The target was a BLUF domain-containing protein from Alphaproteobacteria.

Target sequence: MMLTQLIYTSYPAFPVRAGWLTGPLGEIVRAGRDHNARHQISGILGVEVNRFFQIIEGPHESVHETFERIRQDKRHFDVRLRHSCRIAVRTFQDWSVGFAARAFLPPSEPLQMDFETATVEHIIHRGQVLRRYGVIAEAGLDTPNA

Starting antibody Fv, with heavy (HC) and light (LC) chains each numbered sequentially: VH: EVQLQQSGPELVKPGASVKMSCKASGYTFTSYDLHWVKQKPGQGLEWIGYINPVIGDTKYNEKFKGKATLTSDKSSSTAYMELSSLTSEDSAVYYCARFAGGNYWGQGTLVTVSA VL: DIVMTQSPATLSVTPGDRVSLSCRASQSIFFGLHWYRQKSHESPRLLIKYAYVLESGIPSRFSGSGSGSDFTLSINSVEPEDVGVYYCQNSASEIRTFGSGTKLEIK

Backbone model:
Amino acid sequence: MMLTQLIYTSYPAFPVRAGWLTGPLGEIVRAGRDHNARHQISGILGVEVNRFFQIIEGPHESVHETFERIRQDKRHFDVRLRHSCRIAVRTFQDWSVGFAARAFLPPSEPLQMDFETATVEHIIHRGQVLRRYGVIAEAGLDTPNA
Amino acid sequence: EVQLQQSGPELVKPGASVKMSCKASGYTFTSYDLHWVKQKPGQGLEWIGYINPVIGDTKYNEKFKGKATLTSDKSSSTAYMELSSLTSEDSAVYYCARFAGGNYWGQGTLVTVSA
Amino acid sequence: DIVMTQSPATLSVTPGDRVSLSCRASQSIFFGLHWYRQKSHESPRLLIKYAYVLESGIPSRFSGSGSGSDFTLSINSVEPEDVGVYYCQNSASEIRTFGSGTKLEIK
Repeated sequence: MMLTQLIYTSYPAFPVRAGWLTGPLGEIVRAGRDHNARHQISGILGVEVNRFFQIIEGPHESVHETFERIRQDKRHFDVRLRHSCRIAVRTFQDWSVGFAARAFLPPSEPLQMDFETATVEHIIHRGQVLRRYGVIAEAGLDTPNA
Repeated sequence: EVQLQQSGPELVKPGASVKMSCKASGYTFTSYDLHWVKQKPGQGLEWIGYINPVIGDTKYNEKFKGKATLTSDKSSSTAYMELSSLTSEDSAVYYCARFAGGNYWGQGTLVTVSA
Repeated sequence: DIVMTQSPATLSVTPGDRVSLSCRASQSIFFGLHWYRQKSHESPRLLIKYAYVLESGIPSRFSGSGSGSDFTLSINSVEPEDVGVYYCQNSASEIRTFGSGTKLEIK
């Protein structure tokens, strides 16, 4: 099966707090889990102060149709496609949400990444860091850690 | 079945304005942006812009700013495009289209600007 | 804005020929390219999405390839019904610019 990895960045159209899954962010997370499970999408939604980034992986058509759906969601803006390429193996085994918060991250990790100067490799690494340290459970929306 | 039904042909004079419609059916109108595309006789496709039917936000090709105005009415599931200060360069077929969650085109509205 | 450049402008072929149509984007659009065919007096019809995914109901003689800035639509054995104008479209962003088209004619 040909797999595609796609990376985008955007800005939330609402206030975001790490670990607050009520309101718009909780709706996004729940809808994303359901959709991505049905379409064989793995990856991570990274939630920083005033910034989103997402890495999604899966079948080529599914990934691009999913991105098209995401781009039209008005709960964020300035959606920018940063990367799309073929991959042989998944970087992420499931889909999760990771938060960039001081309480979760090692002291050496910044709370915000500069996506305007970051390389694709840096963004992928950031996703792996948030997958490792920034995933939190909530009632009824638990995301397994890898 | 998704359908985009456009209003009929228009014959108009230079300097006037025209407003055409695109009625959507077979899907939730507010779920997708609606795009507009111009095609002059014997020529290619030219993207005009889109409207988001939830909040009324629009994005325009720079060439059509000041020429085209996009609006919509959620209650009737209808998008509109108004063309102002018409000239012979505006004589074309105008399509509405949905480019996400599938690919659907209206049948086109012919506008003829004739002195 | 991203400029989409198509070549050739016109292609005259004999049925059964293998043909290739070119589309070039002024900057990378990754896999975000769609191909349409428009027959006389009809709305455009989607053939290929996301560079190489065949739209449902499109014959398998059509294929797409490429990524980044250079894309190709191929027809491995042209049939008379393939006459029309072929357009590429940037689908990588909210701005959906088209190429100028390639007219396919039968000799």

All structures, and all judgments of whether a mutation raised, lowered or preserved binding, were computed rather than measured.

## HC I55V

HC I55, in CDR-H2, packed against K74 in a target loop. With valine in its place, predicted binding held steady, and the starting design remained the current lead. The shorter side chain made no lasting target contact, suggesting that this packing contributed little.

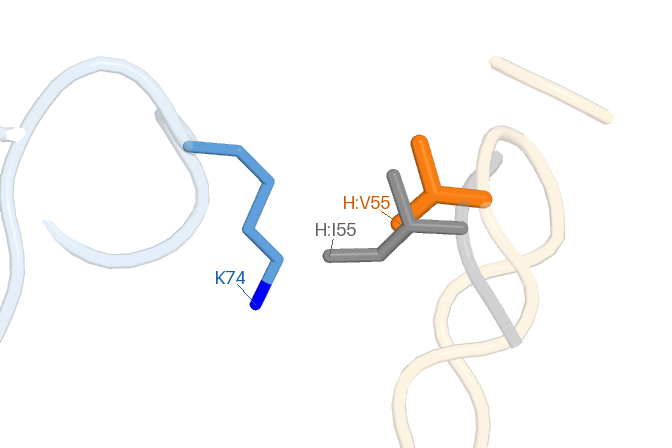
HC I55V beside target K74, with the old side chain in gray, the new one in orange and target residues in blue. Only one of the repeated predictions is pictured each time, with dashes for its possible hydrogen bonds; a bond that most other predictions lack is treated as absent in the text.

## LC Y50L

LC Y50, in CDR-L2, lay against helix residues H64 and E65 of the target, hydrogen-bonded to E65 and made a backbone hydrogen bond with H60. Predicted engagement faded sharply with leucine, and no reliable binding mode emerged. Leucine lacks both the ring and the hydroxyl, which probably suited this polar helix face.

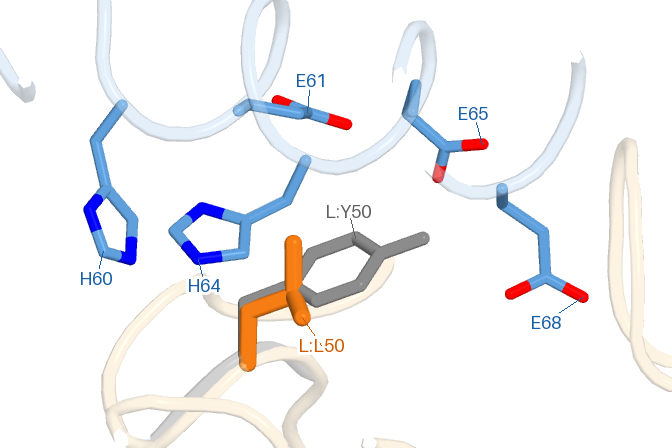
LC Y50L overlaid on the earlier design's pose, with target H60, E61, H64, E65 and E68.

## LC F31M

LC F31, in CDR-L1, packed between the target's helix (H60, H64) and strand (S84, C85). The methionine variant was a much weaker predicted binder than the current lead and could not be placed with confidence. A flexible chain may be a poor substitute for a flat, rigid ring between these surfaces.

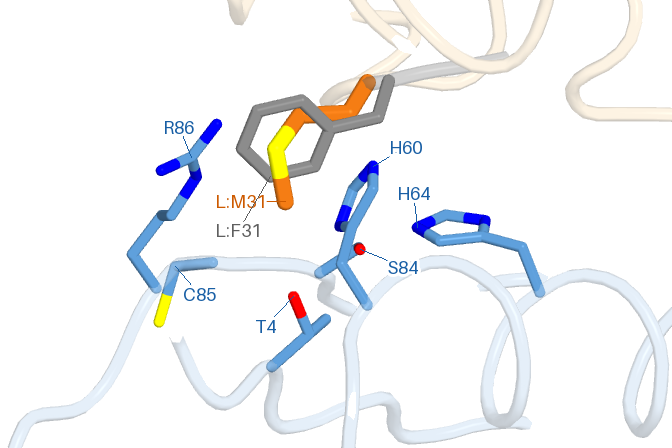
LC F31M with target T4, H60, H64, S84, C85 and R86.

## HC D33G

HC D33, in CDR-H1, packed against target Q72 and formed a backbone hydrogen bond with it. Glycine was highly unfavorable for predicted binding, leaving the complex without a dependable pose. Removing the side chain probably cost its fit against Q72 and may have loosened the CDR.

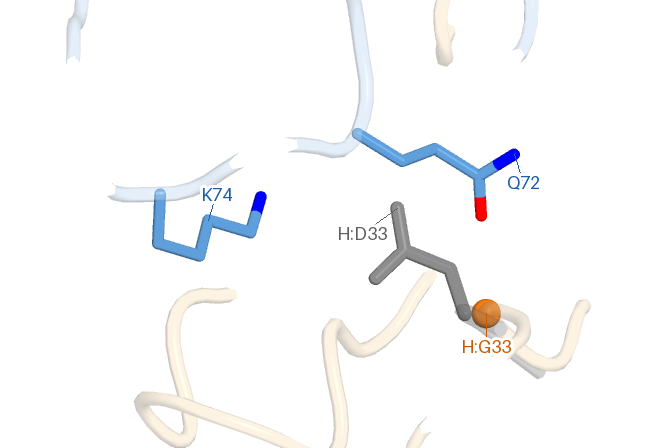
HC D33G superimposed on the earlier design's pose, with target Q72 and K74.

## LC S93D

LC S93, in CDR-L3, only grazed target R71. When aspartate was tried, modelled binding was essentially unchanged, and the mutation was not kept. The acid also stayed at the fringe of R71 and formed no salt bridge, so complementary charge alone appeared insufficient.

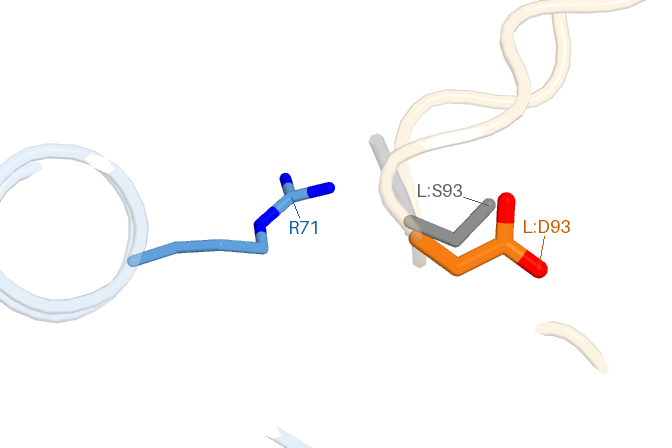
LC S93D near target R71.

## HC N52Y

HC N52, in CDR-H2, rested against target K74. Engagement of the tyrosine variant was predicted to fall steeply. Tyrosine still packed on K74, and LC S93 gained a backbone hydrogen bond to R71. These contacts did not explain the loss, although the ring may have been too bulky for the site.

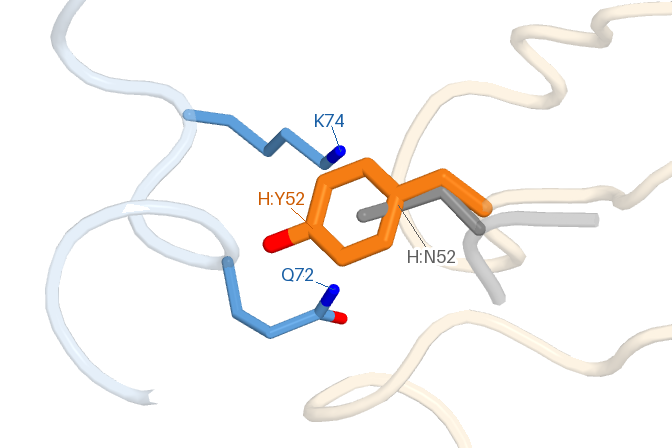
HC N52Y with target Q72 and K74.

## HC D33Y

Tyrosine next replaced HC D33, the residue packed against and backbone-bonded to target Q72. This variant was a weaker predicted binder than the current lead, though less impaired than HC D33G. The Q72 contacts survived, and LC F31 gained packing against target M2. Taken together, the substitutions suggested that aspartate's compact shape or its charge, near K74, mattered.

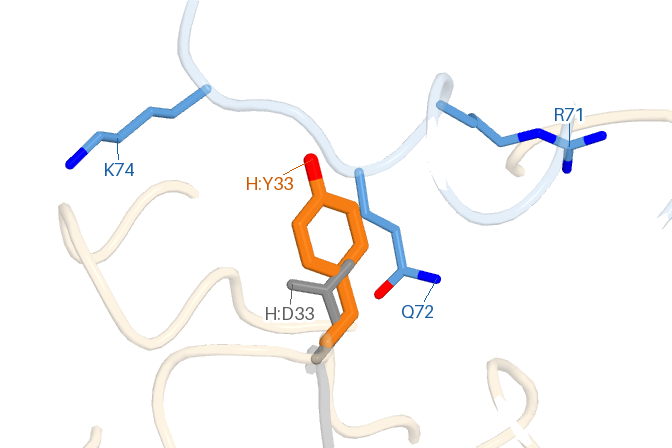
HC D33Y with target R71, Q72 and K74.

## LC R96S

LC R96, in CDR-L3, formed a salt bridge with target E68 while lying close to the like-charged R71. Serine was strongly unfavorable in the prediction, and no credible pose was found. Any relief from repulsion was apparently outweighed by losing arginine's reach and charge, or its support of the surrounding loops.

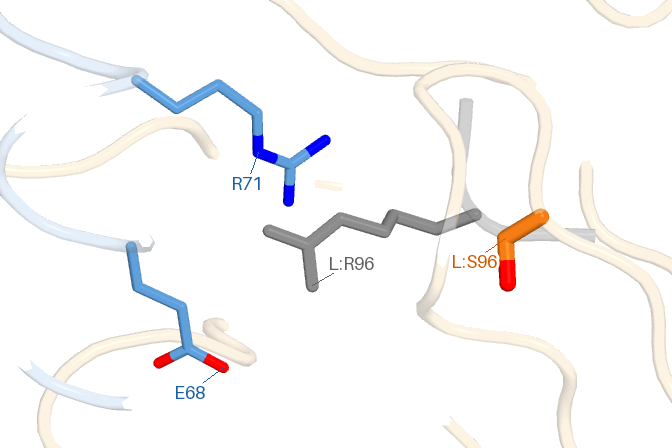
LC R96S with target E68 and R71.

## HC F99M

HC F99, in CDR-H3, had no persistent contact with the target. With methionine, computed binding stayed level, and the current lead was retained. Methionine likewise made no lasting contact, which probably explained the tolerance. LC S93 gained a backbone hydrogen bond to R71 without evident benefit.

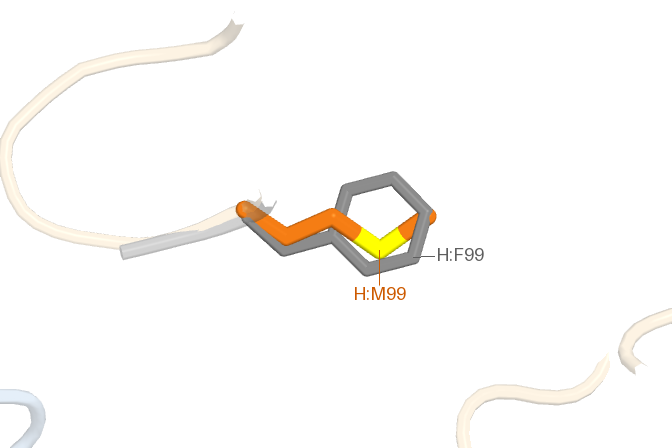
HC F99M, with no target residue close enough to be drawn.

## HC A100L

HC A100, in CDR-H3, touched only E68 on the target helix. Predicted engagement intensified with leucine, and this variant became the current lead. Leucine packed against E68, R69 and Q72, while LC Y50 gained packing on E61 and E68 and a hydrogen bond to E68. The larger side chain probably filled unused space along the nonpolar stems of these polar residues.

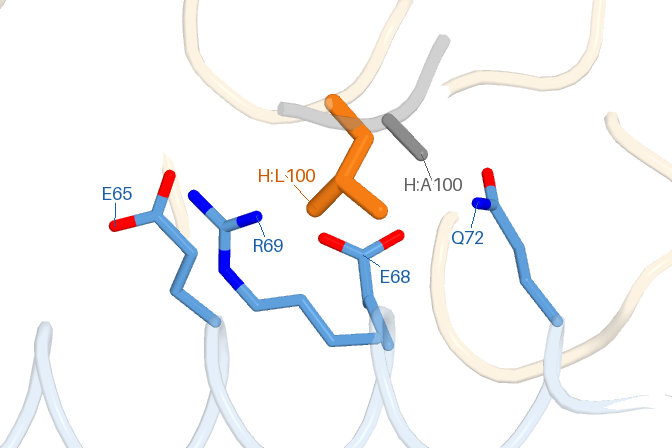
HC A100L with target E65, E68, R69 and Q72.

## LC E94D

LC E94, in CDR-L3, made only glancing contact with target R71. The aspartate variant was no different from the current lead in predicted binding and was set aside. Its contact with R71 remained marginal, consistent with a peripheral position where the acid's length mattered little.

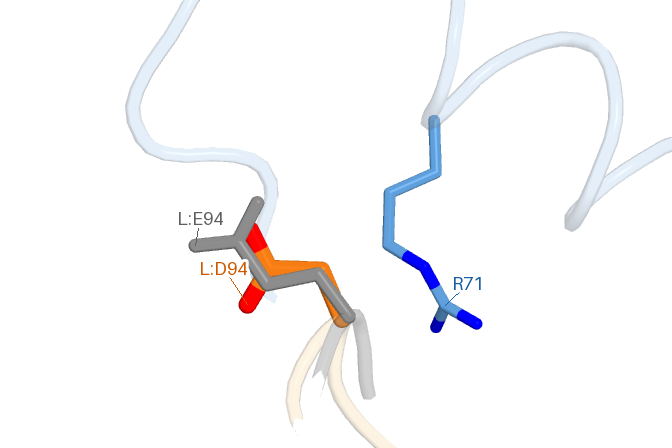
LC E94D near target R71.

## LC S91T

LC S91, in CDR-L3, made a backbone hydrogen bond with target R71. Threonine was favorable for predicted binding and was carried forward alongside HC A100L. The R71 bond persisted, while framework residue LC K49 lost its packing on E61. The contacts did not account for the gain, but threonine's branched side chain may have steadied the loop.

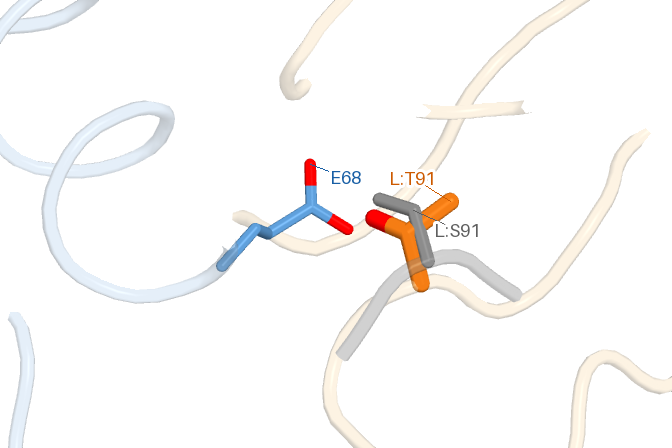
LC S91T beside target E68.

## LC G32M

LC G32, in CDR-L1, had no side chain and no stable target contact. When methionine was introduced, modelled binding rose, and the mutation joined the current lead. Methionine packed against H64, F67 and E68 of the helix and L81 of the strand, and LC K49 regained its packing on E61. The flexible, nonpolar chain probably filled a vacant, partly hydrophobic recess.

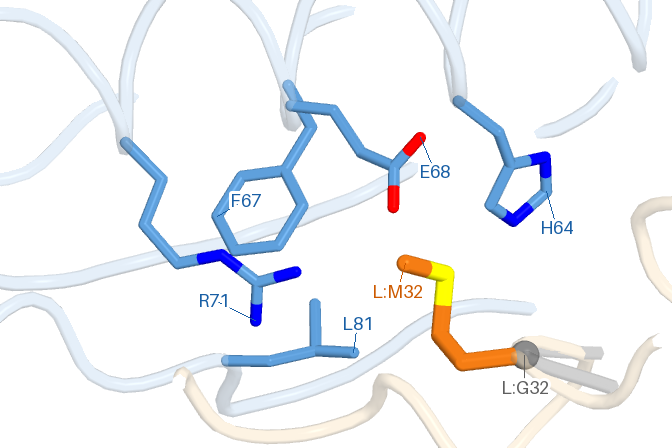
LC G32M with target H64, F67, E68, R71 and L81.

## HC D57P

In the current lead, HC D57 of CDR-H2 formed a salt bridge with target K74. Predicted engagement remained steady with proline, which was not adopted. Proline made no sustained target contact, and LC Y50 lost its hydrogen bond to E68. Neither interaction appeared essential, perhaps because water competes for such polar contacts.

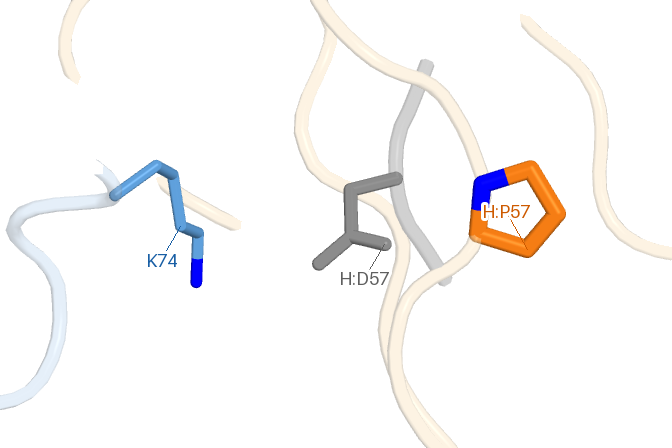
HC D57P near target K74.

## HC N52W

HC N52, still packed against target K74, was changed to tryptophan. The variant was a far weaker predicted binder than the current lead. Tryptophan contacted K74, and HC D33 gained a salt bridge to it, but the lysine lost its hydrogen bond with HC Y50, its packing with HC I55 and its salt bridge with HC D57. Together with HC N52Y, this suggested that large rings crowded the site.

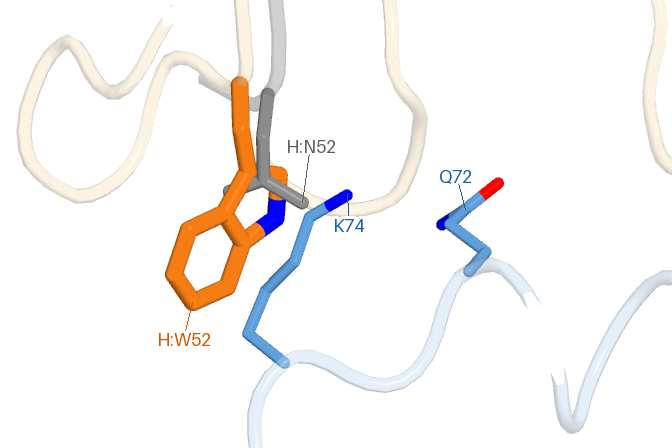
HC N52W with target Q72 and K74.

## LC F31Y

LC F31 lay against target H60, H64, S84 and C85. Tyrosine was neutral for predicted binding, so phenylalanine stayed. The new ring packed on the same residues. The contrast with methionine supported a need for an aromatic ring, with the hydroxyl tolerated but adding nothing evident.

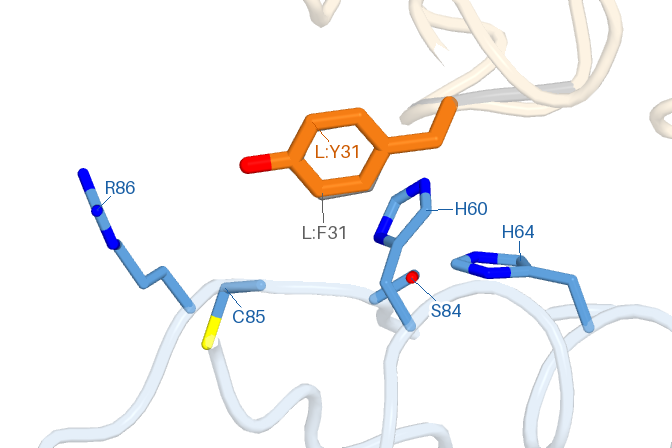
LC F31Y with target H60, H64, S84, C85 and R86.

## LC R96Y

In the current lead, LC R96 remained near target R71 but no longer formed a salt bridge with E68. With tyrosine, predicted binding dropped sharply and no trustworthy pose was obtained, so the current lead stood. A lost salt bridge therefore could not explain both substitutions at this position. Arginine may have supported the loops or offset the acidic helix face more diffusely.

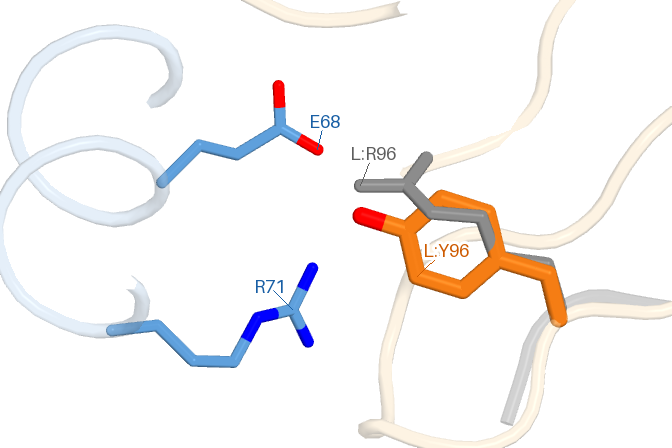
LC R96Y laid over the earlier design's pose, with target E68 and R71.

## Final design and target preferences

The best design combined HC A100L, LC S91T and LC G32M. It was predicted to bind far better than the starting design, through a confidently modelled interface in which LC T91 also hydrogen-bonded to target E68.

Final sequence: VH: EVQLQQSGPELVKPGASVKMSCKASGYTFTSYDLHWVKQKPGQGLEWIGYINPVIGDTKYNEKFKGKATLTSDKSSSTAYMELSSLTSEDSAVYYCARFLGGNYWGQGTLVTVSA VL: DIVMTQSPATLSVTPGDRVSLSCRASQSIFFMLHWYRQKSHESPRLLIKYAYVLESGIPSRFSGSGSGSDFTLSINSVEPEDVGVYYCQNTASEIRTFGSGTKLEIK

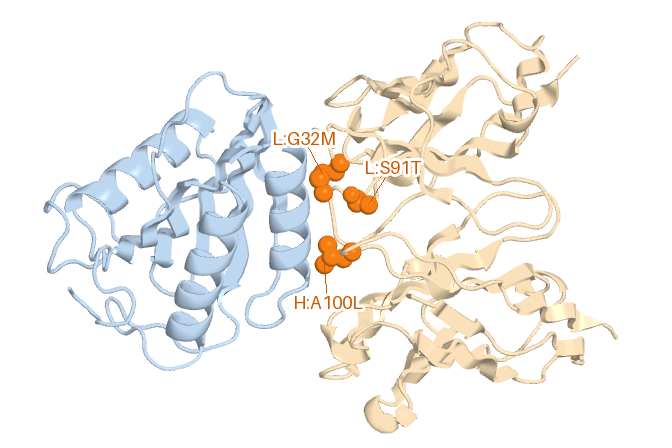
The final complex, with the target in pale blue, the binder in pale orange and the side chains that differ from the start as orange spheres.

The predictions favored close packing along the target helix from H60 to Q72 and the neighboring strand from L81 to C85. Nonpolar side chains were preferred at HC 100 (leucine, against E68, R69 and Q72) and LC 32 (methionine, reaching F67 and L81). Threonine was preferred to serine at LC 91, beside E68 and R71.

The models also favored keeping an aromatic ring at LC 31, tyrosine at LC 50, arginine at LC 96, aspartate at HC 33 and the compact asparagine at HC 52. HC 55, 57 and 99 and LC 93 and 94 tolerated the mutations tried but offered no predicted gain. The changes to avoid were nonaromatic replacements at LC 31 and 50, large rings at HC 52 beside K74, and loss of LC R96 or HC D33.